The target was a DUF2283 domain-containing protein from Psychromonas, possibly a single domain of it, with the sequence: MKKVSFINIEDEGIDLILSFAVYDSEPSAIESLILMRTPRYELLLDDHERGVAVSFKNHEQSSLLKSVVLGTDIVEIFNQENKYILDMRHVDKDELNELEKILKKMNFDNRFTIVRPS

The starting design was a 66-residue minibinder: SKEIERKKKRLYELMMETLQAEQDYYHAYANSGSPGAEEAMKEAKERIAELQRQIEEVKQELLALL

Co-folded model of the target and the binder:
């Protein structure tokens, strides 16, 4: 499980970007998990290339988002190859509300599942 | 049709390069106290701007062929 120090959201331009600043045990050893979608250009791409790209660190593994489990304290991000379990306890409540909003924007055509545990 | 497919592949490649550049930006941002982070953020922003210009050009070329 990775701890989230903060998140960043870009949703006013062409790109929809959600980034998580994460660490395992050392808060000074921060890495970045990015969800990105650019709907404006997708119609020019093949269907299987459309959706939210998930990128972790400086790797070229581009795989599409499959689901998000959106809990209060824990967020889980699933793409085809990976599962990221994110501890959101240190993230401001207002930012958690904005997280849900950008995920809904990214999911305008239902290409991934948002699950809210009870 | 060959030219259309070539441009679609080019567009996809540019979008993937943009994702990498955004990754570079946010990694540097998250580590903004580190030496060289400010320069890395600047370089990533310049790369993103250039990639966006190239994407727009390929988009226009593709639309003209379709």
């Amino acid at each position: 499980m990775k701890k989230v120090s903060f998140i960043n959201i870009e949703d006013e331009g062409i790109d929809l970007i959600l980034s998580f600043a994460v660490y395992d045990s050392e808060p000074s050893a921060i890495e970045s998990l990015i969800l990105m979608r650019t709907p404006r250009y997708e119609l020019l791409l093949d269907d299987h290339e459309r959706g939210v790209a998930v990128s972790f660190k400086n790797h070229e593994q581009s795989s599409l988002l499959k689901s998000v489990v959106l809990g209060t304290d824990i967020v889980e991000i699933f793409n085809q190859e990976n599962k990221y379990i994110l501890d959101m306890r240190h993230v401001d409540k207002d930012e958690l509300n904005e997280l849900e909003k950008i995920l809904k924007k990214m999911n305008f055509d239902n290409r991934f599942t948002i699950v809210r545990p009870s | 049709s060959k030219e259309i497919e070539r441009k679609k592949k080019r567009l996809y490649e540019l979008m993937m390069e943009t994702l990498q550049a955004e990754q570079d930006y946010y990694h540097a941002y998250a580590n903004s106290g580190s030496p060289g982070a400010e320069e890395a953020m600047k370089e990533a922003k310049e790369r993103i701007a250039e990639l966006q210009r190239q994407i727009e050009e390929v988009k226009q070329e593709l639309l003209a062929l379709l």

The site combined a face of the target's β-strands, bearing Phe6, Asn8, Ile17, Ile34, Met36 and Ser55, with a largely helical patch around Tyr41, Leu44 and Leu45. The acidic Glu10 and Asp15 lay beside the strand contacts. The binder's first helix ran across both regions, while its second met Tyr41 and Leu44. All structures and binding outcomes here were computed, and none was measured. Each candidate was compared with the parent sequence, meaning the best design up to that point.

The first candidate carried Tyr29→Phe, in the binder's first helix, where the tyrosine lay against the target's Phe6 and Asn8. Predicted affinity was essentially unchanged, and the parent sequence was kept. Phenylalanine made the same contacts, suggesting that the ring mattered more than its hydroxyl.

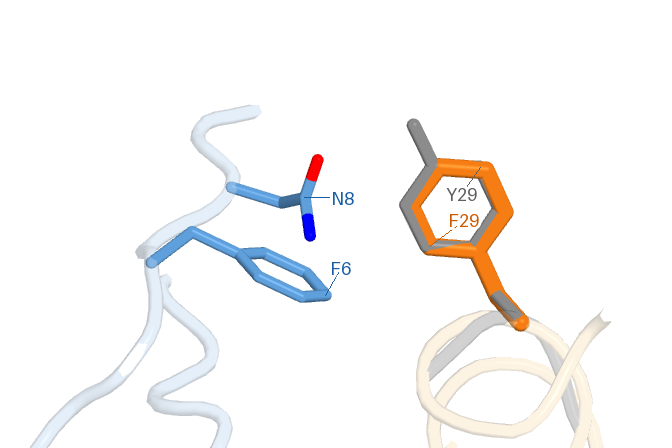
Tyr29→Phe beside the target's Phe6 and Asn8, with the old side chain gray, the new one orange and target residues blue. Dashes in these pictures mark polar contacts in a single prediction; the text follows the consensus of the predictions, so the two can differ.

Leu63→Tyr and Leu66→Gln altered the binder's C-terminal end, where both leucines only grazed the target's Leu44. The pair was predicted to destabilize the complex and was dropped. Tyr63 packed against Leu44, while Gln66 made no lasting contact. These small changes did not explain the decline, and neither mutation could be singled out.

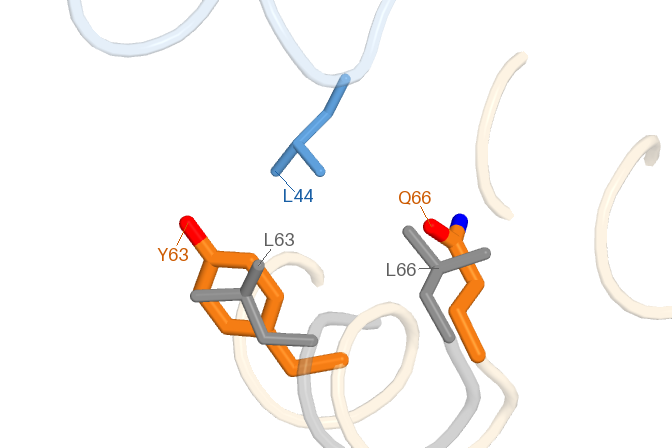
Leu63→Tyr and Leu66→Gln near the target's Leu44.

Tyr26→Leu was combined with Gln52→Asn. The tyrosine covered the target's Asn8, Ile17, Ser19 and Ile34, whereas the glutamine, in the second helix, just reached Asp15. By the model, this candidate was far less likely to bind, and it had no reliable bound structure. Leucine may have been too small to cover the strands as the flat ring did, although Asn52 could have contributed.

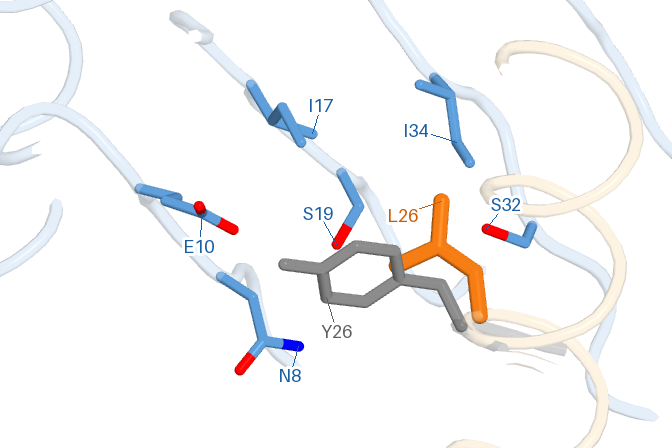
Tyr26→Leu among the target's Asn8, Glu10, Ile17, Ser19 and Ile34.

Tyr12→Gly and Leu19→Met both fell in the first helix, where Tyr12 rested on the target's Glu49 and Leu19 on Met36 and Ser55. Predicted affinity decreased sharply, and the binder could not be placed with confidence. Glycine removes a side chain and tends to weaken helices, while methionine is longer and more flexible than leucine. Either might have been responsible.

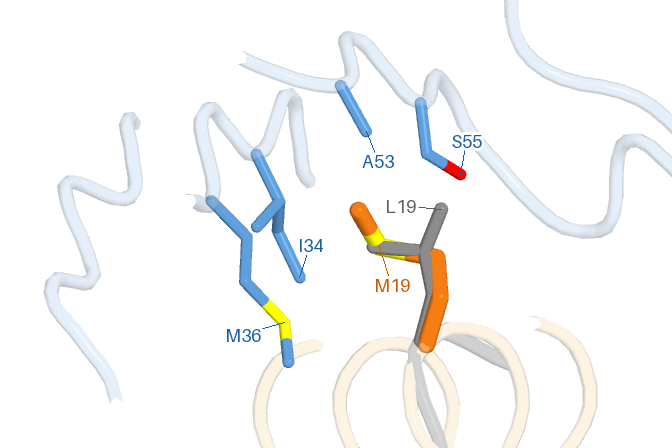
Leu19→Met with the target's Ile34, Met36, Ala53 and Ser55.

The next candidate joined Gln23→Asn to Pro35→Glu. Gln23 hydrogen-bonded to the backbone and side chains of the target's Ser32 and Ser55 and leaned on Ile34 and Lys57; Pro35 sat in a loop without steady target contact. Affinity was expected to stay about level, so the parent sequence remained. The shorter Asn23 kept Ser55 and Ile34 but gave up Ser32 and Lys57, and Glu35 stayed clear of the target. The binder's Tyr26 gained a hydrogen bond to Glu10 and its His27 met Glu31, perhaps offsetting the losses.

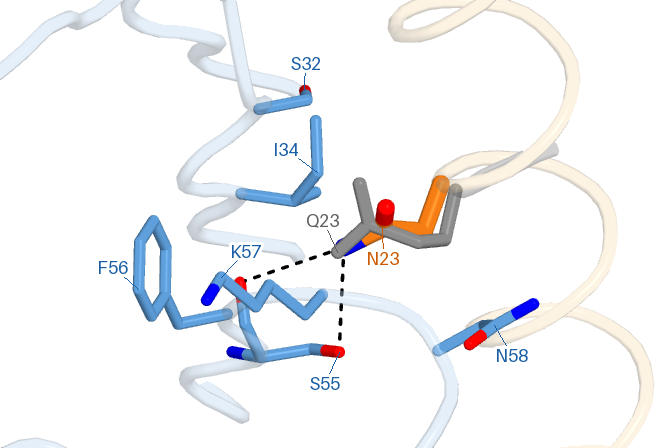
Gln23→Asn near the target's Ser32, Ile34, Ser55 and Lys57.

Glu56→Trp replaced a second-helix residue that only brushed the target's Tyr41. This mutation was predicted to destabilize the complex severely, leaving no dependable binding geometry. So light a contact hardly accounted for the result. The bulky indole may not have fitted, or the carboxylate may have been useful near the target's positively charged Arg40.

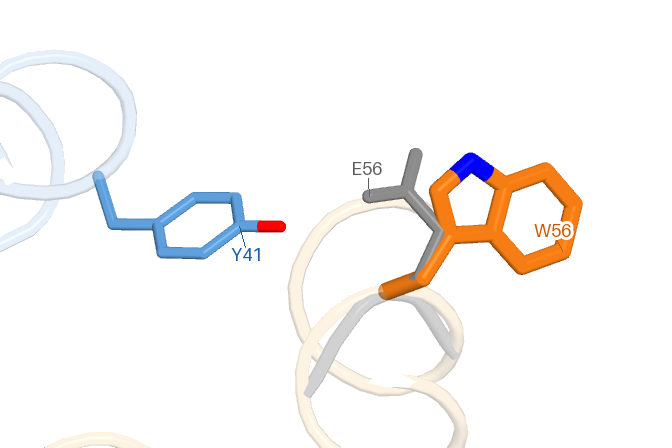
Glu56→Trp beside the target's Tyr41.

Leu11→Tyr changed a first-helix residue nestled against the target's Leu44 and Leu45. The model rated the candidate much less likely to bind and found no convincing arrangement for it. A compact aliphatic side chain probably suited this patch of leucines better than a longer ring with a polar tip.

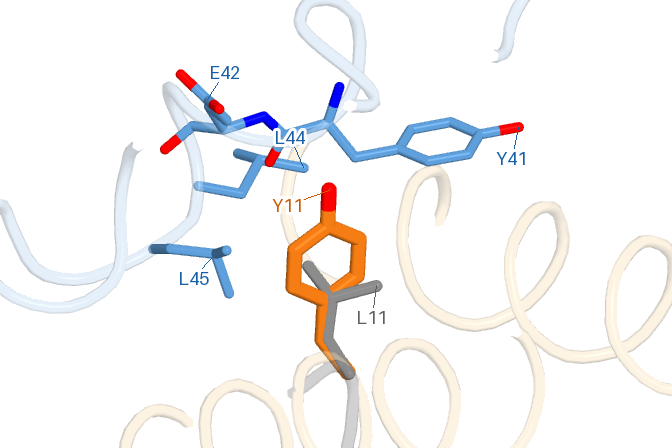
Leu11→Tyr with the target's Tyr41, Glu42, Leu44 and Leu45.

Gln23→Gly and Tyr26→Gln together replaced the amide bonded to the target's Ser32 and Ser55 and the ring spanning Asn8, Ile17, Ser19 and Ile34. They were expected to reduce affinity and were not retained. Gly23 kept only a faint touch on Ile34. Gln26 hydrogen-bonded to Asn8, Glu10 and Ser19 and still met Ile34, but lost Ile17. Elsewhere, the binder's Lys45 formed a salt bridge with Glu10, and its Glu22 was no longer close to Asp15. The new polar contacts apparently could not repay the lost packing and Ser55 bonds.

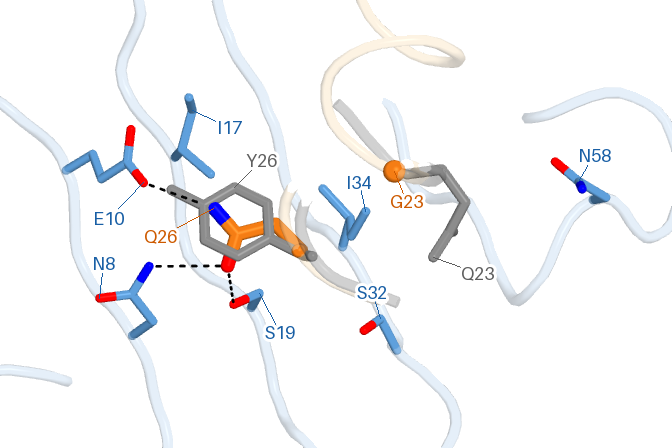
Tyr26→Gln and Gln23→Gly with the target's Asn8, Glu10, Ile17, Ser19, Ser32 and Ile34.

Tyr29→Arg returned to the ring that lay on the target's Phe6 and Asn8. Predicted affinity fell steeply, and no trustworthy complex emerged. Since phenylalanine had been tolerated, the position seemed to need an aromatic surface, for which a flexible, charged side chain was a poor substitute.

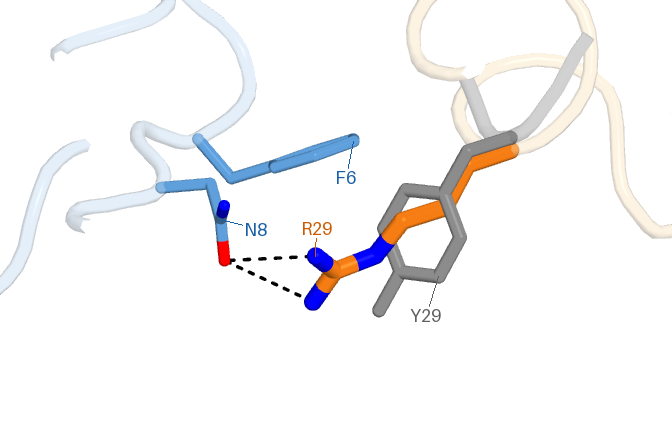
Tyr29→Arg beside the target's Phe6 and Asn8.

Glu56→Phe was paired with Leu62→Gln in the second helix. The glutamate skimmed the target's Tyr41, and the leucine packed against Leu44. Binding became far less likely, by the model, with the binder's position left uncertain. A ring at 56 recalled the tryptophan candidate, but placing a polar amide beside Leu44 was an equally plausible liability.

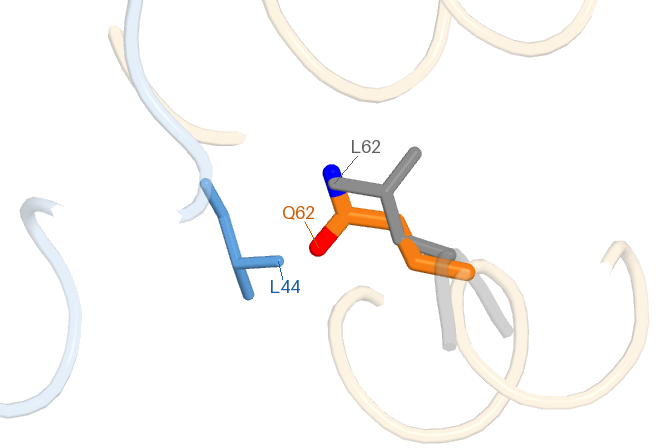
Leu62→Gln near the target's Leu44.

Glu22→Lys came with Leu63→Tyr. Glu22, in the first helix, packed on the target's Ile17 and Met36 while sitting near the like charges of Glu10 and Asp15; Leu63 made glancing contact with Leu44. The combination was expected to reduce affinity greatly. Yet Lys22 formed salt bridges with both acids, Tyr63 packed on Leu44, and the binder's Tyr26 bonded to Glu10. Lys22 kept Ile17 but lost Met36, which may have been costly, and Tyr63 had already appeared in an unfavorable pair. Complementary charges did not guarantee a better prediction.

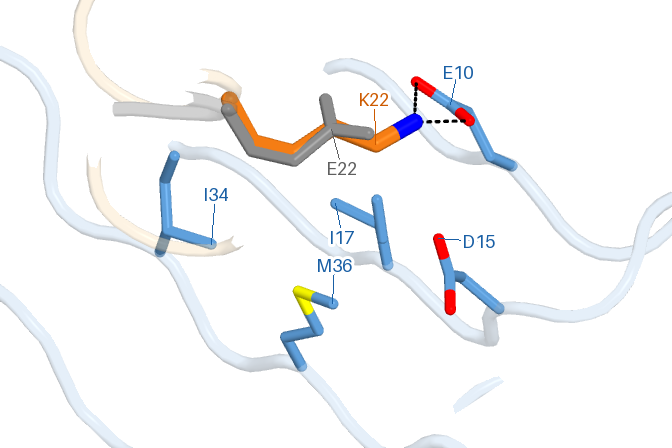
Glu22→Lys among the target's Glu10, Asp15, Ile17 and Met36.

Tyr12→Glu and Glu56→Gln removed the ring resting on the target's Glu49 and neutralized the acid at the edge of Tyr41. A large decrease in predicted affinity followed, without a credible bound structure. Glu12 would have brought negative charge toward Glu49 and nearby Asp46, while Gln56 would have forfeited any charge attraction to Arg40. The two effects could not be separated.

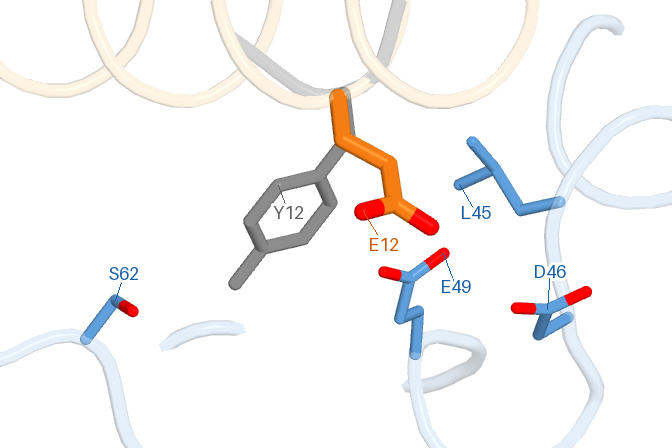
Tyr12→Glu with the target's Leu45, Asp46 and Glu49.

Leu11→Arg and Glu56→Lys put positive charges in place of the leucine contacting the target's Leu44 and Leu45 and the glutamate bordering Tyr41. They were predicted to destabilize the complex strongly, and the model settled on no placement. Arginine likely suited the nonpolar patch poorly, and lysine may have been repelled by Arg40.

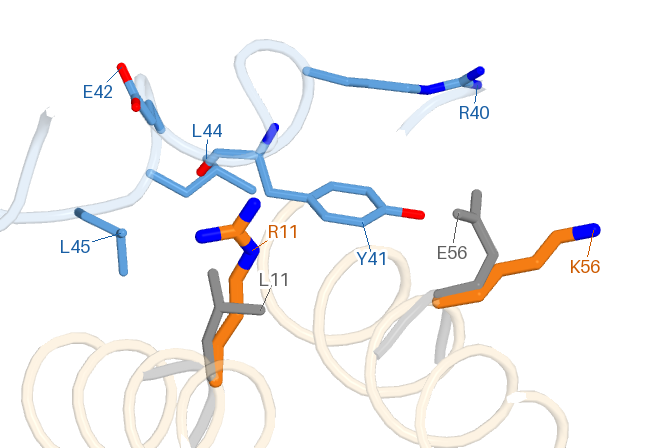
Leu11→Arg and Glu56→Lys near the target's Arg40, Tyr41, Leu44 and Leu45.

Asp24→Glu and Asn31→Phe changed first-helix residues that hydrogen-bonded, respectively, to the target's Asn58 and the backbone of Ile30. This candidate was much less likely to bind, by the model, and its docking was unresolved. Phenylalanine has no side-chain group to replace the bond to Ile30, and the longer glutamate might have been misaligned with Asn58. Neither mutation was tested alone.

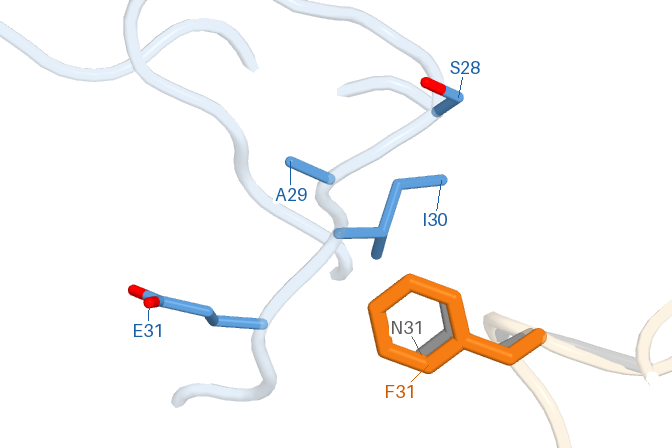
Asn31→Phe beside the target's Ser28, Ala29, Ile30 and Glu31.

Glu22→Gln was tried with Gln23→Asn, altering the acid that lay on the target's Ile17 and Met36 near Glu10 and Asp15, and the amide bonded to Ser32 and Ser55. Predicted affinity increased, and this candidate became the parent sequence. Gln22 kept its packing and hydrogen-bonded to Asp15, while Asn23 held Ser55 and touched Ile34 and Asn58. The binder's Leu19 also reached Ala53, and its Tyr26 and His27 bonded to Glu10 and Glu31, respectively. Glutamine plausibly relieved repulsion while preserving the Met36 contact that lysine had lost. The earlier neutral result with Asn23 pointed toward Gln22, but did not isolate it.

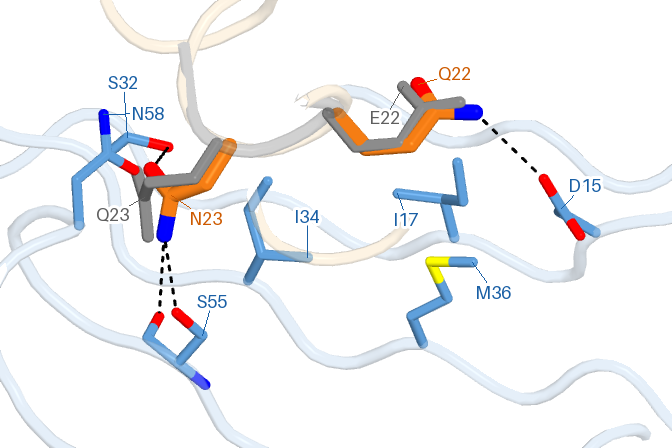
Gln23→Asn and Glu22→Gln with the target's Asp15, Ile17, Ile34, Met36, Ser55 and Asn58.

On this background, Leu19→Ile was combined with Gln52→Glu. The leucine sat against the target's Met36, Ala53 and Ser55, and the glutamine lightly touched Asp15. The mutations were expected to reduce affinity drastically, and the complex could no longer be modelled reliably. Isoleucine branches closer to the backbone and may have fitted badly, while Glu52 would have set a negative charge beside Asp15.

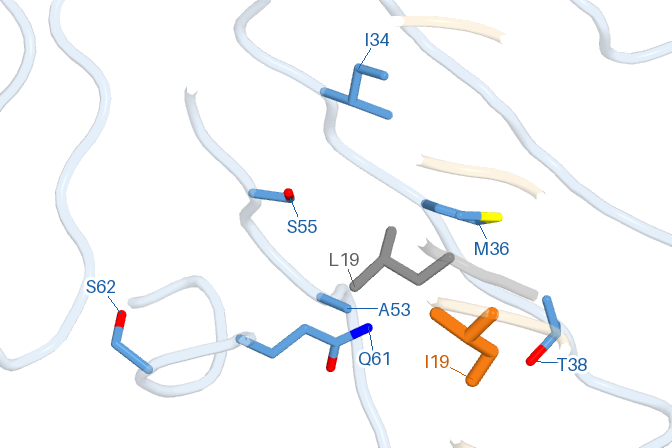
Leu19→Ile among the target's Ile34, Met36, Ala53 and Ser55.

Tyr12→Lys exchanged the ring lying on the target's Glu49 for a flexible cation. It was predicted to destabilize the complex, and the tyrosine stayed. Lys12 formed a salt bridge with Glu49 and packed on Leu45, but the binder's Gln20 lost its hydrogen bond to Asn58. The binder's Glu5 also ceased to lie near Asp46. An exposed salt bridge may have been worth less than the ring's broad surface, a reading consistent with the glycine and glutamate candidates.

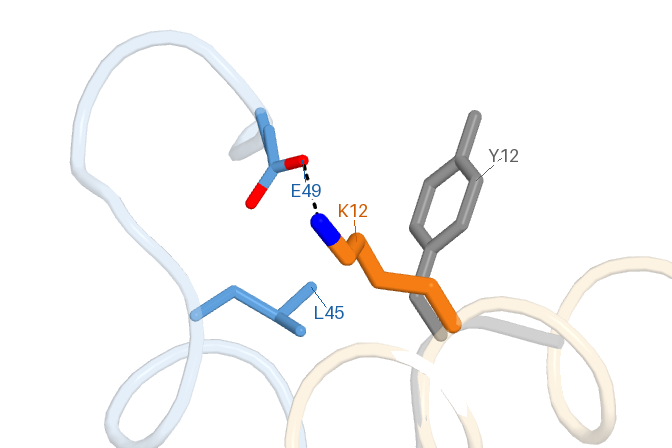
Tyr12→Lys beside the target's Leu45 and Glu49.

Gln52→His changed the second-helix residue that only just reached the target's Asp15. This mutation was expected to enhance affinity and was carried forward. His52 hydrogen-bonded to Asp15 and packed on Ile14, and the binder's Met15 gained contact with Glu42, although Tyr26 lost its bond to Glu10. The imidazole probably suited this loop by offering both a donor and a flat packing surface, a combination that asparagine and glutamate had lacked.

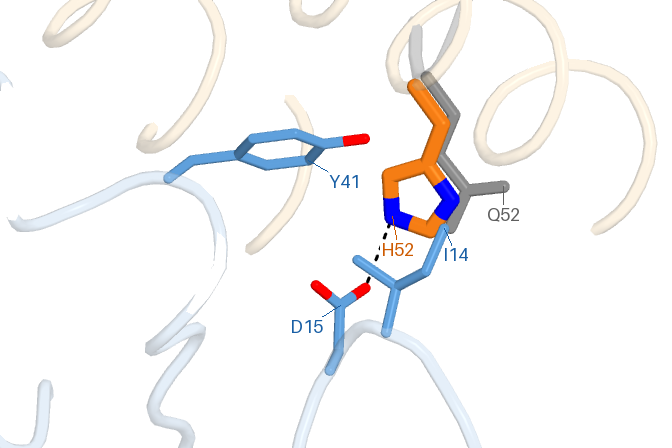
Gln52→His with the target's Ile14, Asp15 and Tyr41.

The best design overall carried Glu22→Gln, Gln23→Asn and Gln52→His, and by the model was far more likely to bind than the starting design. Its sequence was: SKEIERKKKRLYELMMETLQAQNDYYHAYANSGSPGAEEAMKEAKERIAELHRQIEEVKQELLALL

Its interface was confidently predicted. There the binder's Glu56 formed a salt bridge with the target's Arg40 and a hydrogen bond to Tyr41, which might explain why every candidate replacing it had fared badly.

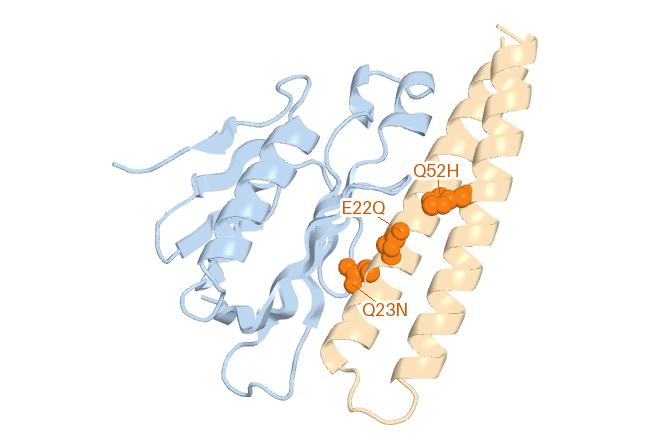
The final complex, with the target pale blue, the binder pale orange and side chains that differ from the start shown as orange spheres.

Against this target, the predictions favored aromatic binder residues at 26 and 29 over the strands, tyrosine at 12 beside Glu49, and leucine at 11 against Leu44 and Leu45. Near the target's Asp15 they favored hydrogen-bond donors that also packed, glutamine at 22 and histidine at 52. They accepted either amide at 23 for Ser55 and preferred glutamate at 56 near Arg40. Paired mutations gave weaker support for keeping the binder's Leu19 and Leu62 as nonpolar contacts and Asp24 and Asn31 as polar ones. The changes to avoid, by the model, were added bulk at 11 or 56, glycine in the contact helix, and trading a packed ring for a charged side chain, even one that formed a salt bridge.